Mutating a helical minibinder against the flagellar protein FliJ

A phenylalanine lay at the heart of this site on FliJ from Alphaproteobacteria, in a hydrophobic patch bordered by charged side chains. The binder was an 84-residue miniprotein. Every structure and every verdict on binding here came from computation rather than experiment.

Target sequence: MADLNALIRLHKHDLDEKRRALGELYSQMALLERERRALERAFELEKEAVSRMDDQIPYTFADYADTVRRQREDLDRREAAMEKAIERAKEALMETFAELKKYEMTQEERDRLEAEERLFKENAAMDAIGLEAFRRKLDE

Starting binder: SSYKVILFLEFEIYMIDKLLDTPLPGSDKDELRSMKDELEGLRSKLKKAVDDGDTDNEDLIEEGKKLLKEAEALYDRIPREKNA

This is the structural model for those sequences.
Amino acid sequence: MADLNALIRLHKHDLDEKRRALGELYSQMALLERERRALERAFELEKEAVSRMDDQIPYTFADYADTVRRQREDLDRREAAMEKAIERAKEALMETFAELKKYEMTQEERDRLEAEERLFKENAAMDAIGLEAFRRKLDE
Amino acid sequence: SSYKVILFLEFEIYMIDKLLDTPLPGSDKDELRSMKDELEGLRSKLKKAVDDGDTDNEDLIEEGKKLLKEAEALYDRIPREKNA
């Protein structure tokens, strides 16, 4: 079809939506990183509190440390899933951008060819005017 | 690969050009123009390397990945929807 402008507008809109979605994924990753820092800070504070005791490490600390280990594993899984989602979103974004570039290159080539045709017609018209003026001079 | 990095560089330039067409403080526009110049420079180096047959220049690819992270960070810092 010859309506490249509609395709270009559609792909530009799709790029904007995909970039916005990618930004949301980056924000969600930042929230996961914040959650991890909070977990590690809480664990460090508890280790400090236990280290000030003059007796054996309490059994409740061992249970807490095991809970922290499980929460770390959950964070690791969620981060890995988010990294995959980000990579897929980047790939989709690049596919759309590559298609947009192809449409824009096609439109630019069409515009160039149309401009060349207009210039050719202009030059032919000017040549005809000049040839006619020269011919009239010869009839004098 | 160098082709993939070139495509990402061109995308970041495209996104920066869109931001430059919006009302922004002059300092933000200066920062965007400076980043665009860096992206264009690196794109030219990568394209030259590819043209010379060096399609897997690891140093240029790594430099490109680093610059792309900086460009994404700059883009995310600058207000977008308020300027539309």
């Amino acid at each position: 079809m010859a309506d490249l402008n509609a395709l270009i507008r559609l792909h530009k809109h799709d790029l904007d939506e995909k970039r916005r979605a990618l930004g949301e994924l980056y924000s969600q990753m930042a929230l996961l990183e914040r959650e991890r820092r909070a977990l590690e800070r809480a664990f460090e504070l508890e280790k400090e509190a236990v280290s000030r005791m003059d007796d054996q490490i309490p059994y409740t600390f061992a249970d807490y440390a095991d809970t922290v280990r499980r929460q770390r594993e959950d964070l690791d899984r969620r981060e890995a899933a988010m990294e995959k989602a980000i990579e897929r979103a980047k790939e989709a974004l690049m596919e759309t951008f590559a298609e947009l570039k192809k449409y824009e290159m096609t439109q630019e080539e069409r515009d160039r060819l149309e401009a060349e045709e207009r210039l050719f017609k202009e030059n032919a018209a000017m040549d005809a005017i000049g040839l006619e003026a020269f011919r009239r001079k010869l009839d004098e | 690969s160098s082709y993939k990095v070139i495509l990402f560089l061109e995308f970041e330039i495209y996104m920066i050009d869109k931001l430059l067409d919006t009302p922004l403080p002059g300092s933000d526009k200066d920062e965007l123009r400076s980043m665009k110049d860096e992206l264009e420079g690196l794109r030219s180096k990568l394209k030259k390397a590819v043209d010379d047959g060096d399609t897997d220049n690891e140093d240029l690819i790594e430099e490109g990945k680093k610059l792309l992270k900086e460009a994404e960070a700059l883009y995310d810092r600058i207000p977008r929807e308020k300027n539309a």

In the starting model, binder helix 1 laid Leu7, Phe8, Phe11 and Tyr14 across the patch around target Met94 and Phe97, while helix 3 reached target Arg19, Arg20 and Tyr26. Each round mutated the parent, meaning the best design so far.

1. Histidine in place of binder Glu10 was predicted to impair binding severely. The glutamate had rested against target Phe97 and formed a salt bridge with Lys101, whereas the variant could not be docked reliably. Losing the negative charge was a plausible cause.

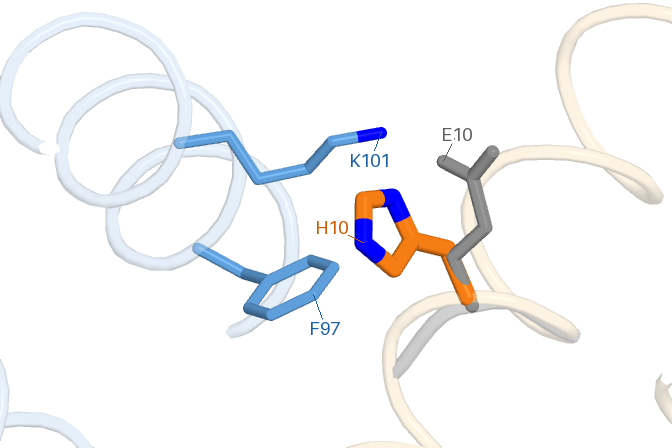
Histidine (orange) in place of binder Glu10 (gray), overlaid on the parent's pose beside target Phe97 and Lys101 (blue). These views use one predicted model apiece and draw its polar contacts as dashes; the text follows the consensus of the predictions, so the two can differ.

2. Asparagine in place of binder Glu10 underperformed badly in silico. No trustworthy pose emerged, which suggested that a neutral polar group could not stand in for the acid beside target Lys101.

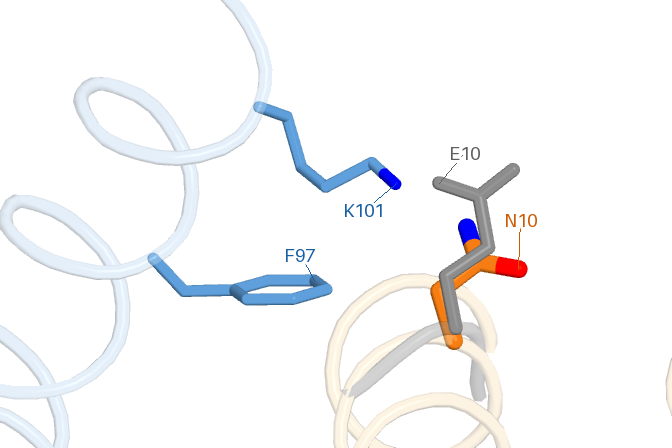
Asparagine in place of binder Glu10, with target Phe97 and Lys101.

3. With phenylalanine in place of both Leu7 and Glu10, the binder was predicted to bind far more weakly. Its leucine had nestled against target Met94 and Phe97, but the variant had no dependable placement. Added bulk and lost charge could each have contributed.

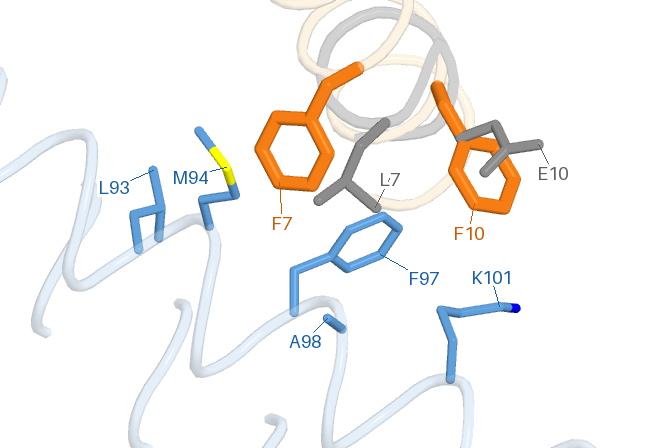
Phenylalanine in place of binder Leu7 and Glu10, near target Met94, Phe97 and Lys101.

4. Tryptophan in place of binder Leu7 underperformed the parent in silico. The indole kept target Met94 and Phe97 and reached Ala98, but the pose shifted. Despite new contacts elsewhere, binder Glu10 left target Phe97, and binder Phe11 and Met15 left target Arg19. The ring may have been too large to fit without displacing its neighbours.

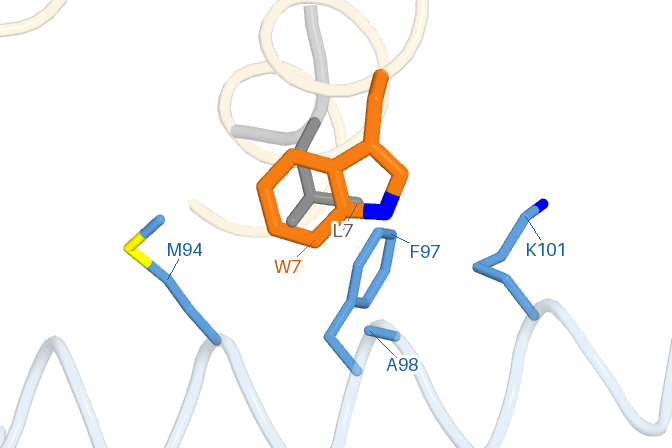
Tryptophan in place of binder Leu7, with target Met94, Phe97, Ala98 and Lys101.

5. Threonine in place of binder Phe11 was predicted to impair binding greatly. The phenyl ring had spanned target Leu15, Arg19, Leu93, Met94 and Phe97, and without it the complex became uncertain. A small polar side chain probably left the middle of the patch unfilled.

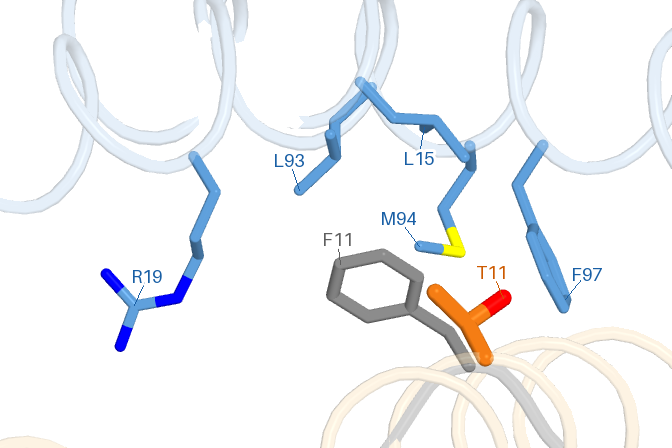
Threonine in place of binder Phe11, overlaid on the parent's pose among target Leu15, Arg19, Leu93, Met94 and Phe97.

6. The binder next received arginine in place of Glu10 and asparagine in place of Glu72, and underperformed heavily in silico. No reliable pose remained. Arginine may have repelled target Lys101, while binder Glu72 had supplied a hydrogen bond to target Tyr26, so neither mutation could be blamed alone.

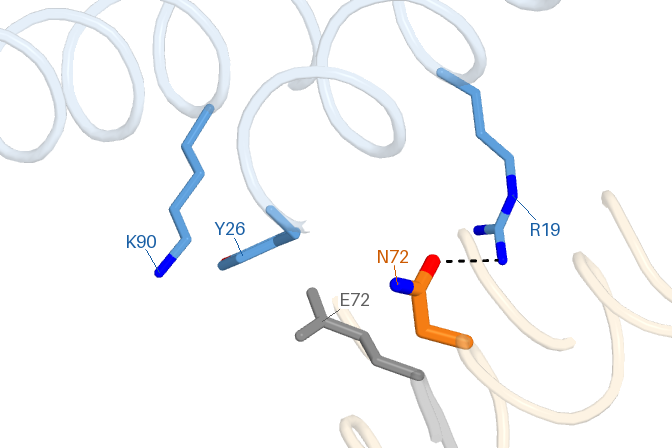
Asparagine in place of binder Glu72, with target Arg19, Tyr26 and Lys90.

7. Histidine in place of binder Lys18, together with tyrosine in place of Asn83, was predicted to improve binding. Position 18 traded a salt bridge with target Asp16 for packing against Arg19. Where the asparagine had no steady partner, the tyrosine met target Tyr26 and Ser27 and made a backbone hydrogen bond with Arg34. As the pose shifted, binder Leu7 gained target Ala98 and Lys101, and binder Tyr14 hydrogen-bonded to target Arg19, though binder Glu72 lost its hydrogen bond. The credit could not be divided, and both mutations entered the new parent.

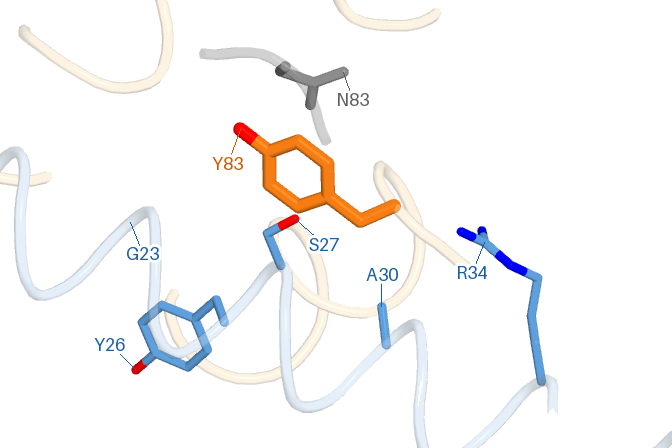
Tyrosine in place of binder Asn83, with the old binder overlaid on the new pose near target Tyr26, Ser27 and Arg34.

8. With tyrosine in place of Leu7, the binder was predicted to bind more weakly. Leucine had touched target Met94, Phe97, Ala98 and Lys101, and tyrosine kept only Lys101. Farther off, binder Pro79 lost target Tyr26, and binder Arg80 lost its salt bridge to target Glu83. An aromatic ring again seemed a poor fit here.

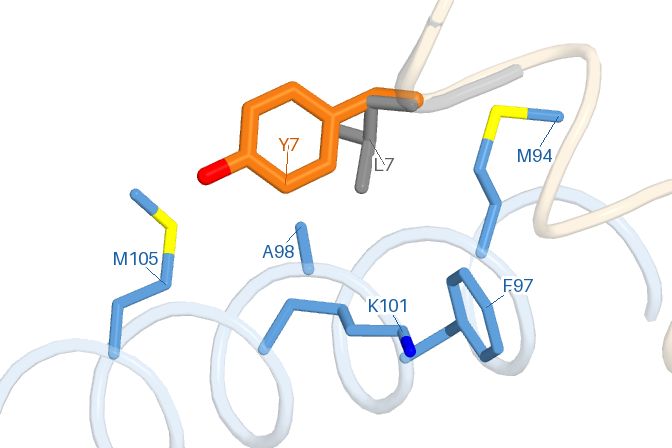
Tyrosine in place of binder Leu7, with target Met94, Phe97, Ala98 and Lys101.

9. Threonine in place of binder Tyr14 underperformed by a wide margin in silico. The tyrosine had covered target Leu15, Arg19 and Phe97 while hydrogen-bonding to that arginine. Threonine was probably too short for those jobs, and the variant found no convincing pose.

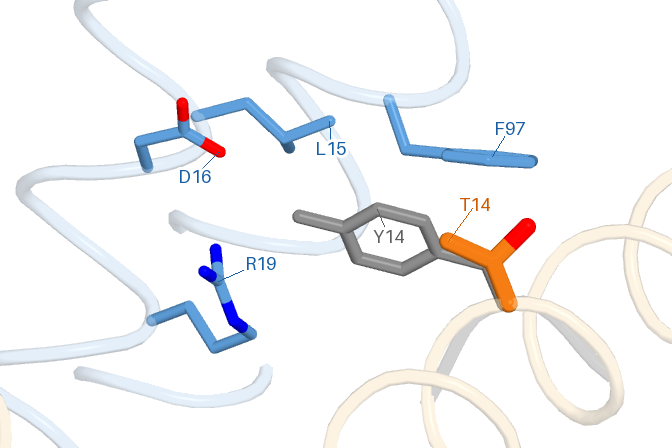
Threonine in place of binder Tyr14, overlaid on the parent's pose beside target Leu15, Arg19 and Phe97.

10. Tyrosine in place of binder His18 was predicted to impair binding. Both rings lay against target Arg19, so the contacts did not explain the difference.

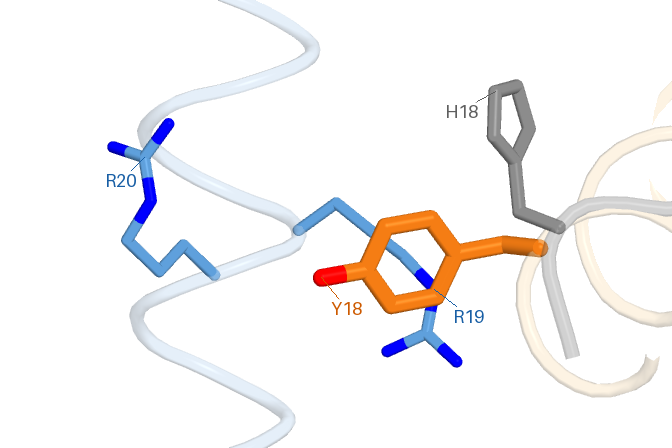
Tyrosine in place of binder His18, with target Arg19 and Arg20.

11. A binder carrying alanine in place of Leu7 and valine in place of Glu72 underperformed in silico. Alanine only grazed target Phe97, and valine merely brushed target Lys90, the glutamate's former salt-bridge partner. The salt bridges from binder Glu10 and Arg80 also disappeared, as did the packing of Pro79. Either mutation could have been responsible.

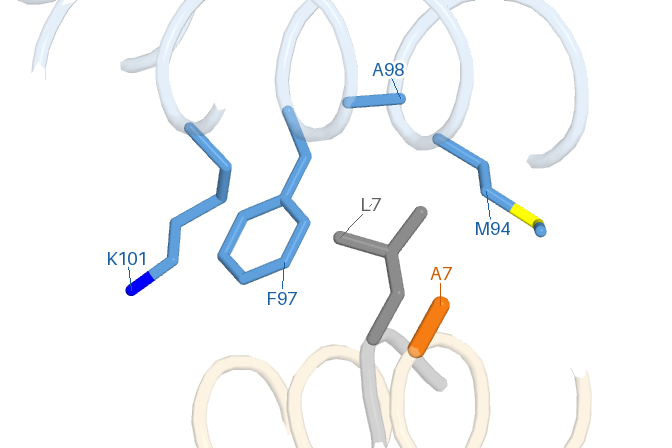
Alanine in place of binder Leu7, with target Met94, Phe97, Ala98 and Lys101.

12. Aspartate in place of binder Glu10 outperformed the parent in silico and was carried forward. The shorter acid stayed against target Phe97 but no longer bridged to Lys101. Binder His18 gained a hydrogen bond to target Arg19, while binder Pro79 and Arg80 lost contacts with target Tyr26 and Glu83, respectively. Alongside the earlier rounds, this suggested that negative charge mattered more at position 10 than the salt bridge itself.

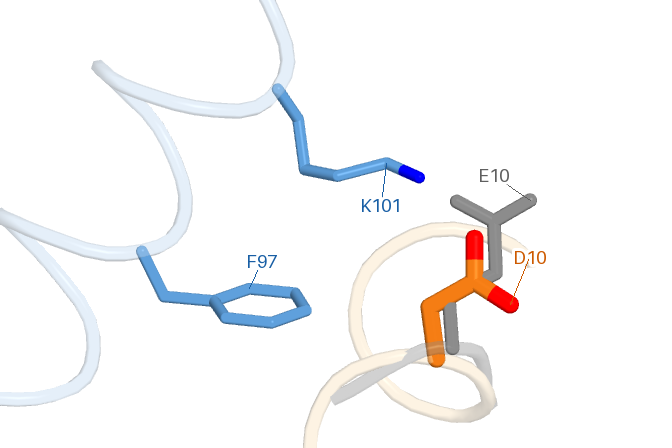
Aspartate in place of binder Glu10, with target Phe97 and Lys101.

13. With phenylalanine in place of His18, the binder was predicted to bind much more weakly. The new ring still leaned on target Arg19 but could not hydrogen-bond to it, and binder Asp76 came close to the like-charged target Glu87. These costs apparently outweighed the recovered contacts of binder Pro79 and Arg80.

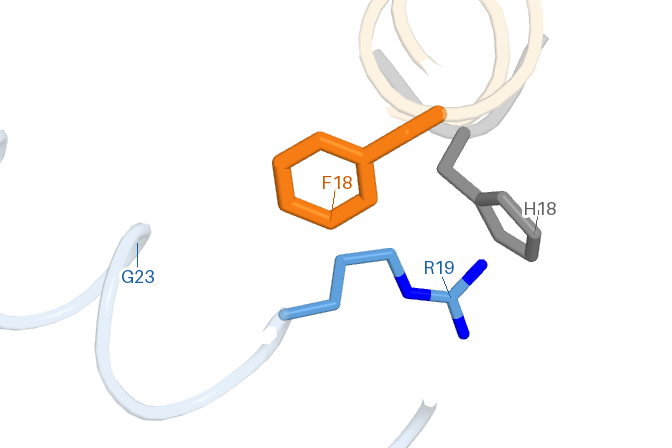
Phenylalanine in place of binder His18, with target Arg19 and Gly23.

14. Arginine in place of binder Tyr14 was predicted to impair binding sharply. The variant could not be placed with confidence. It had given up a ring suited to target Leu15 and Phe97, and its new positive charge may have repelled target Arg19.

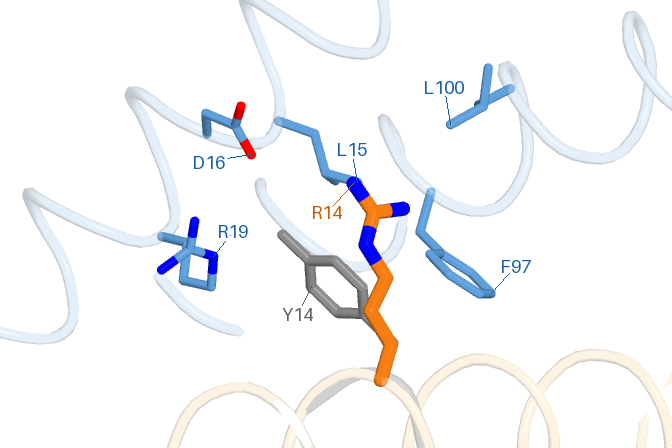
Arginine in place of binder Tyr14, overlaid on the parent's pose beside target Leu15, Arg19 and Phe97.

15. Tyrosine in place of binder His18, paired with asparagine in place of Tyr83, underperformed in silico. Position 18 kept its packing against target Arg19 but lost the hydrogen bond, while position 83 only skimmed target Ser27 before and after. Round 10 pointed toward the histidine's removal as the cause, without ruling out the other mutation.

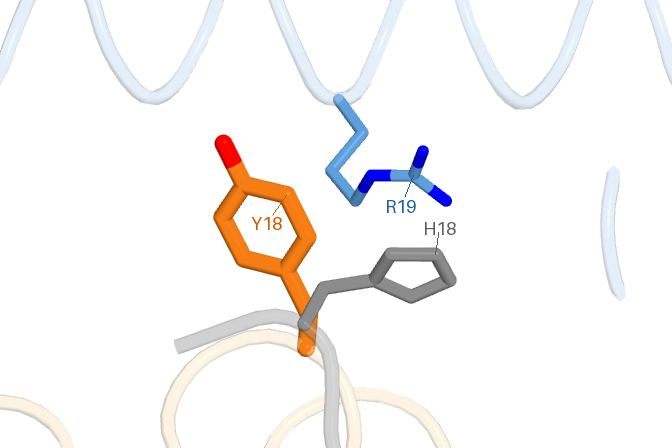
Tyrosine in place of binder His18, beside target Arg19.

16. Given tryptophan in place of Leu7 and methionine in place of Ala84, the binder was predicted to bind far more weakly. No credible pose resulted. The leucine had been well seated on the hydrophobic patch, whereas the terminal alanine had hardly reached target Ser27. Tryptophan was a likely contributor in view of round 4, but methionine was never tested alone.

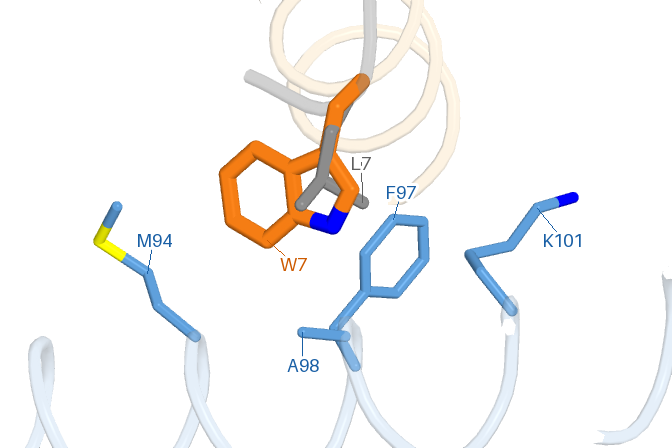
Tryptophan in place of binder Leu7, near target Met94, Phe97, Ala98 and Lys101.

17. With isoleucine in place of Pro79, the binder was predicted to bind more tightly, and the mutation was kept. Proline had made no steady contact in this parent, while isoleucine settled against target Tyr26. Binder Tyr83 also gained that ring as binder Tyr75 left it, and binder Arg80 regained its salt bridge to target Glu83. Extra hydrophobic surface probably helped, and removing a proline may have steadied helix 3.

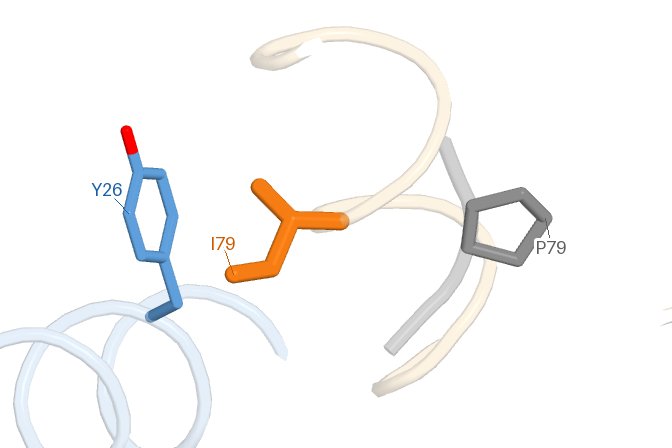
Isoleucine in place of binder Pro79, with the old binder overlaid on the new pose beside target Tyr26.

The best design came from round 17. It carried Asp10, His18, Ile79 and Tyr83, and far outperformed the starting binder in silico.

Final binder: SSYKVILFLDFEIYMIDHLLDTPLPGSDKDELRSMKDELEGLRSKLKKAVDDGDTDNEDLIEEGKKLLKEAEALYDRIIREKYA

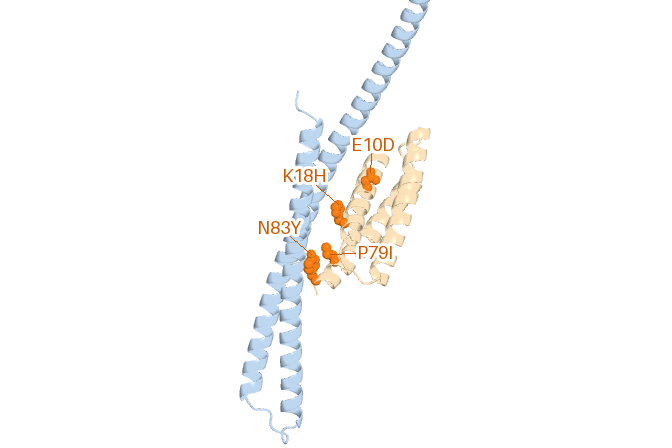
The final complex, with the target pale blue, the binder pale orange and side chains that differ from the start as orange spheres.

On binder helix 1, the predictions favored a closely fitted hydrophobic face: Phe11 over target Leu93, Met94 and Phe97, with a medium-sized aliphatic residue, leucine, at binder position 7. Binder position 10 did best with an acid, especially aspartate. Target Arg19 was best served by rings that could both pack and hydrogen-bond, namely binder Tyr14 and His18.

On helix 3, the favored model placed binder Ile79 and Tyr83 against target Tyr26, with salt bridges from binder Glu72 and Asp76 to target Lys90 and from binder Arg80 to target Glu83. The binder changes that the predictions argued against were aromatics at position 7, loss of the acid at 10, loss of the rings at 11 and 14, and phenylalanine or tyrosine at 18.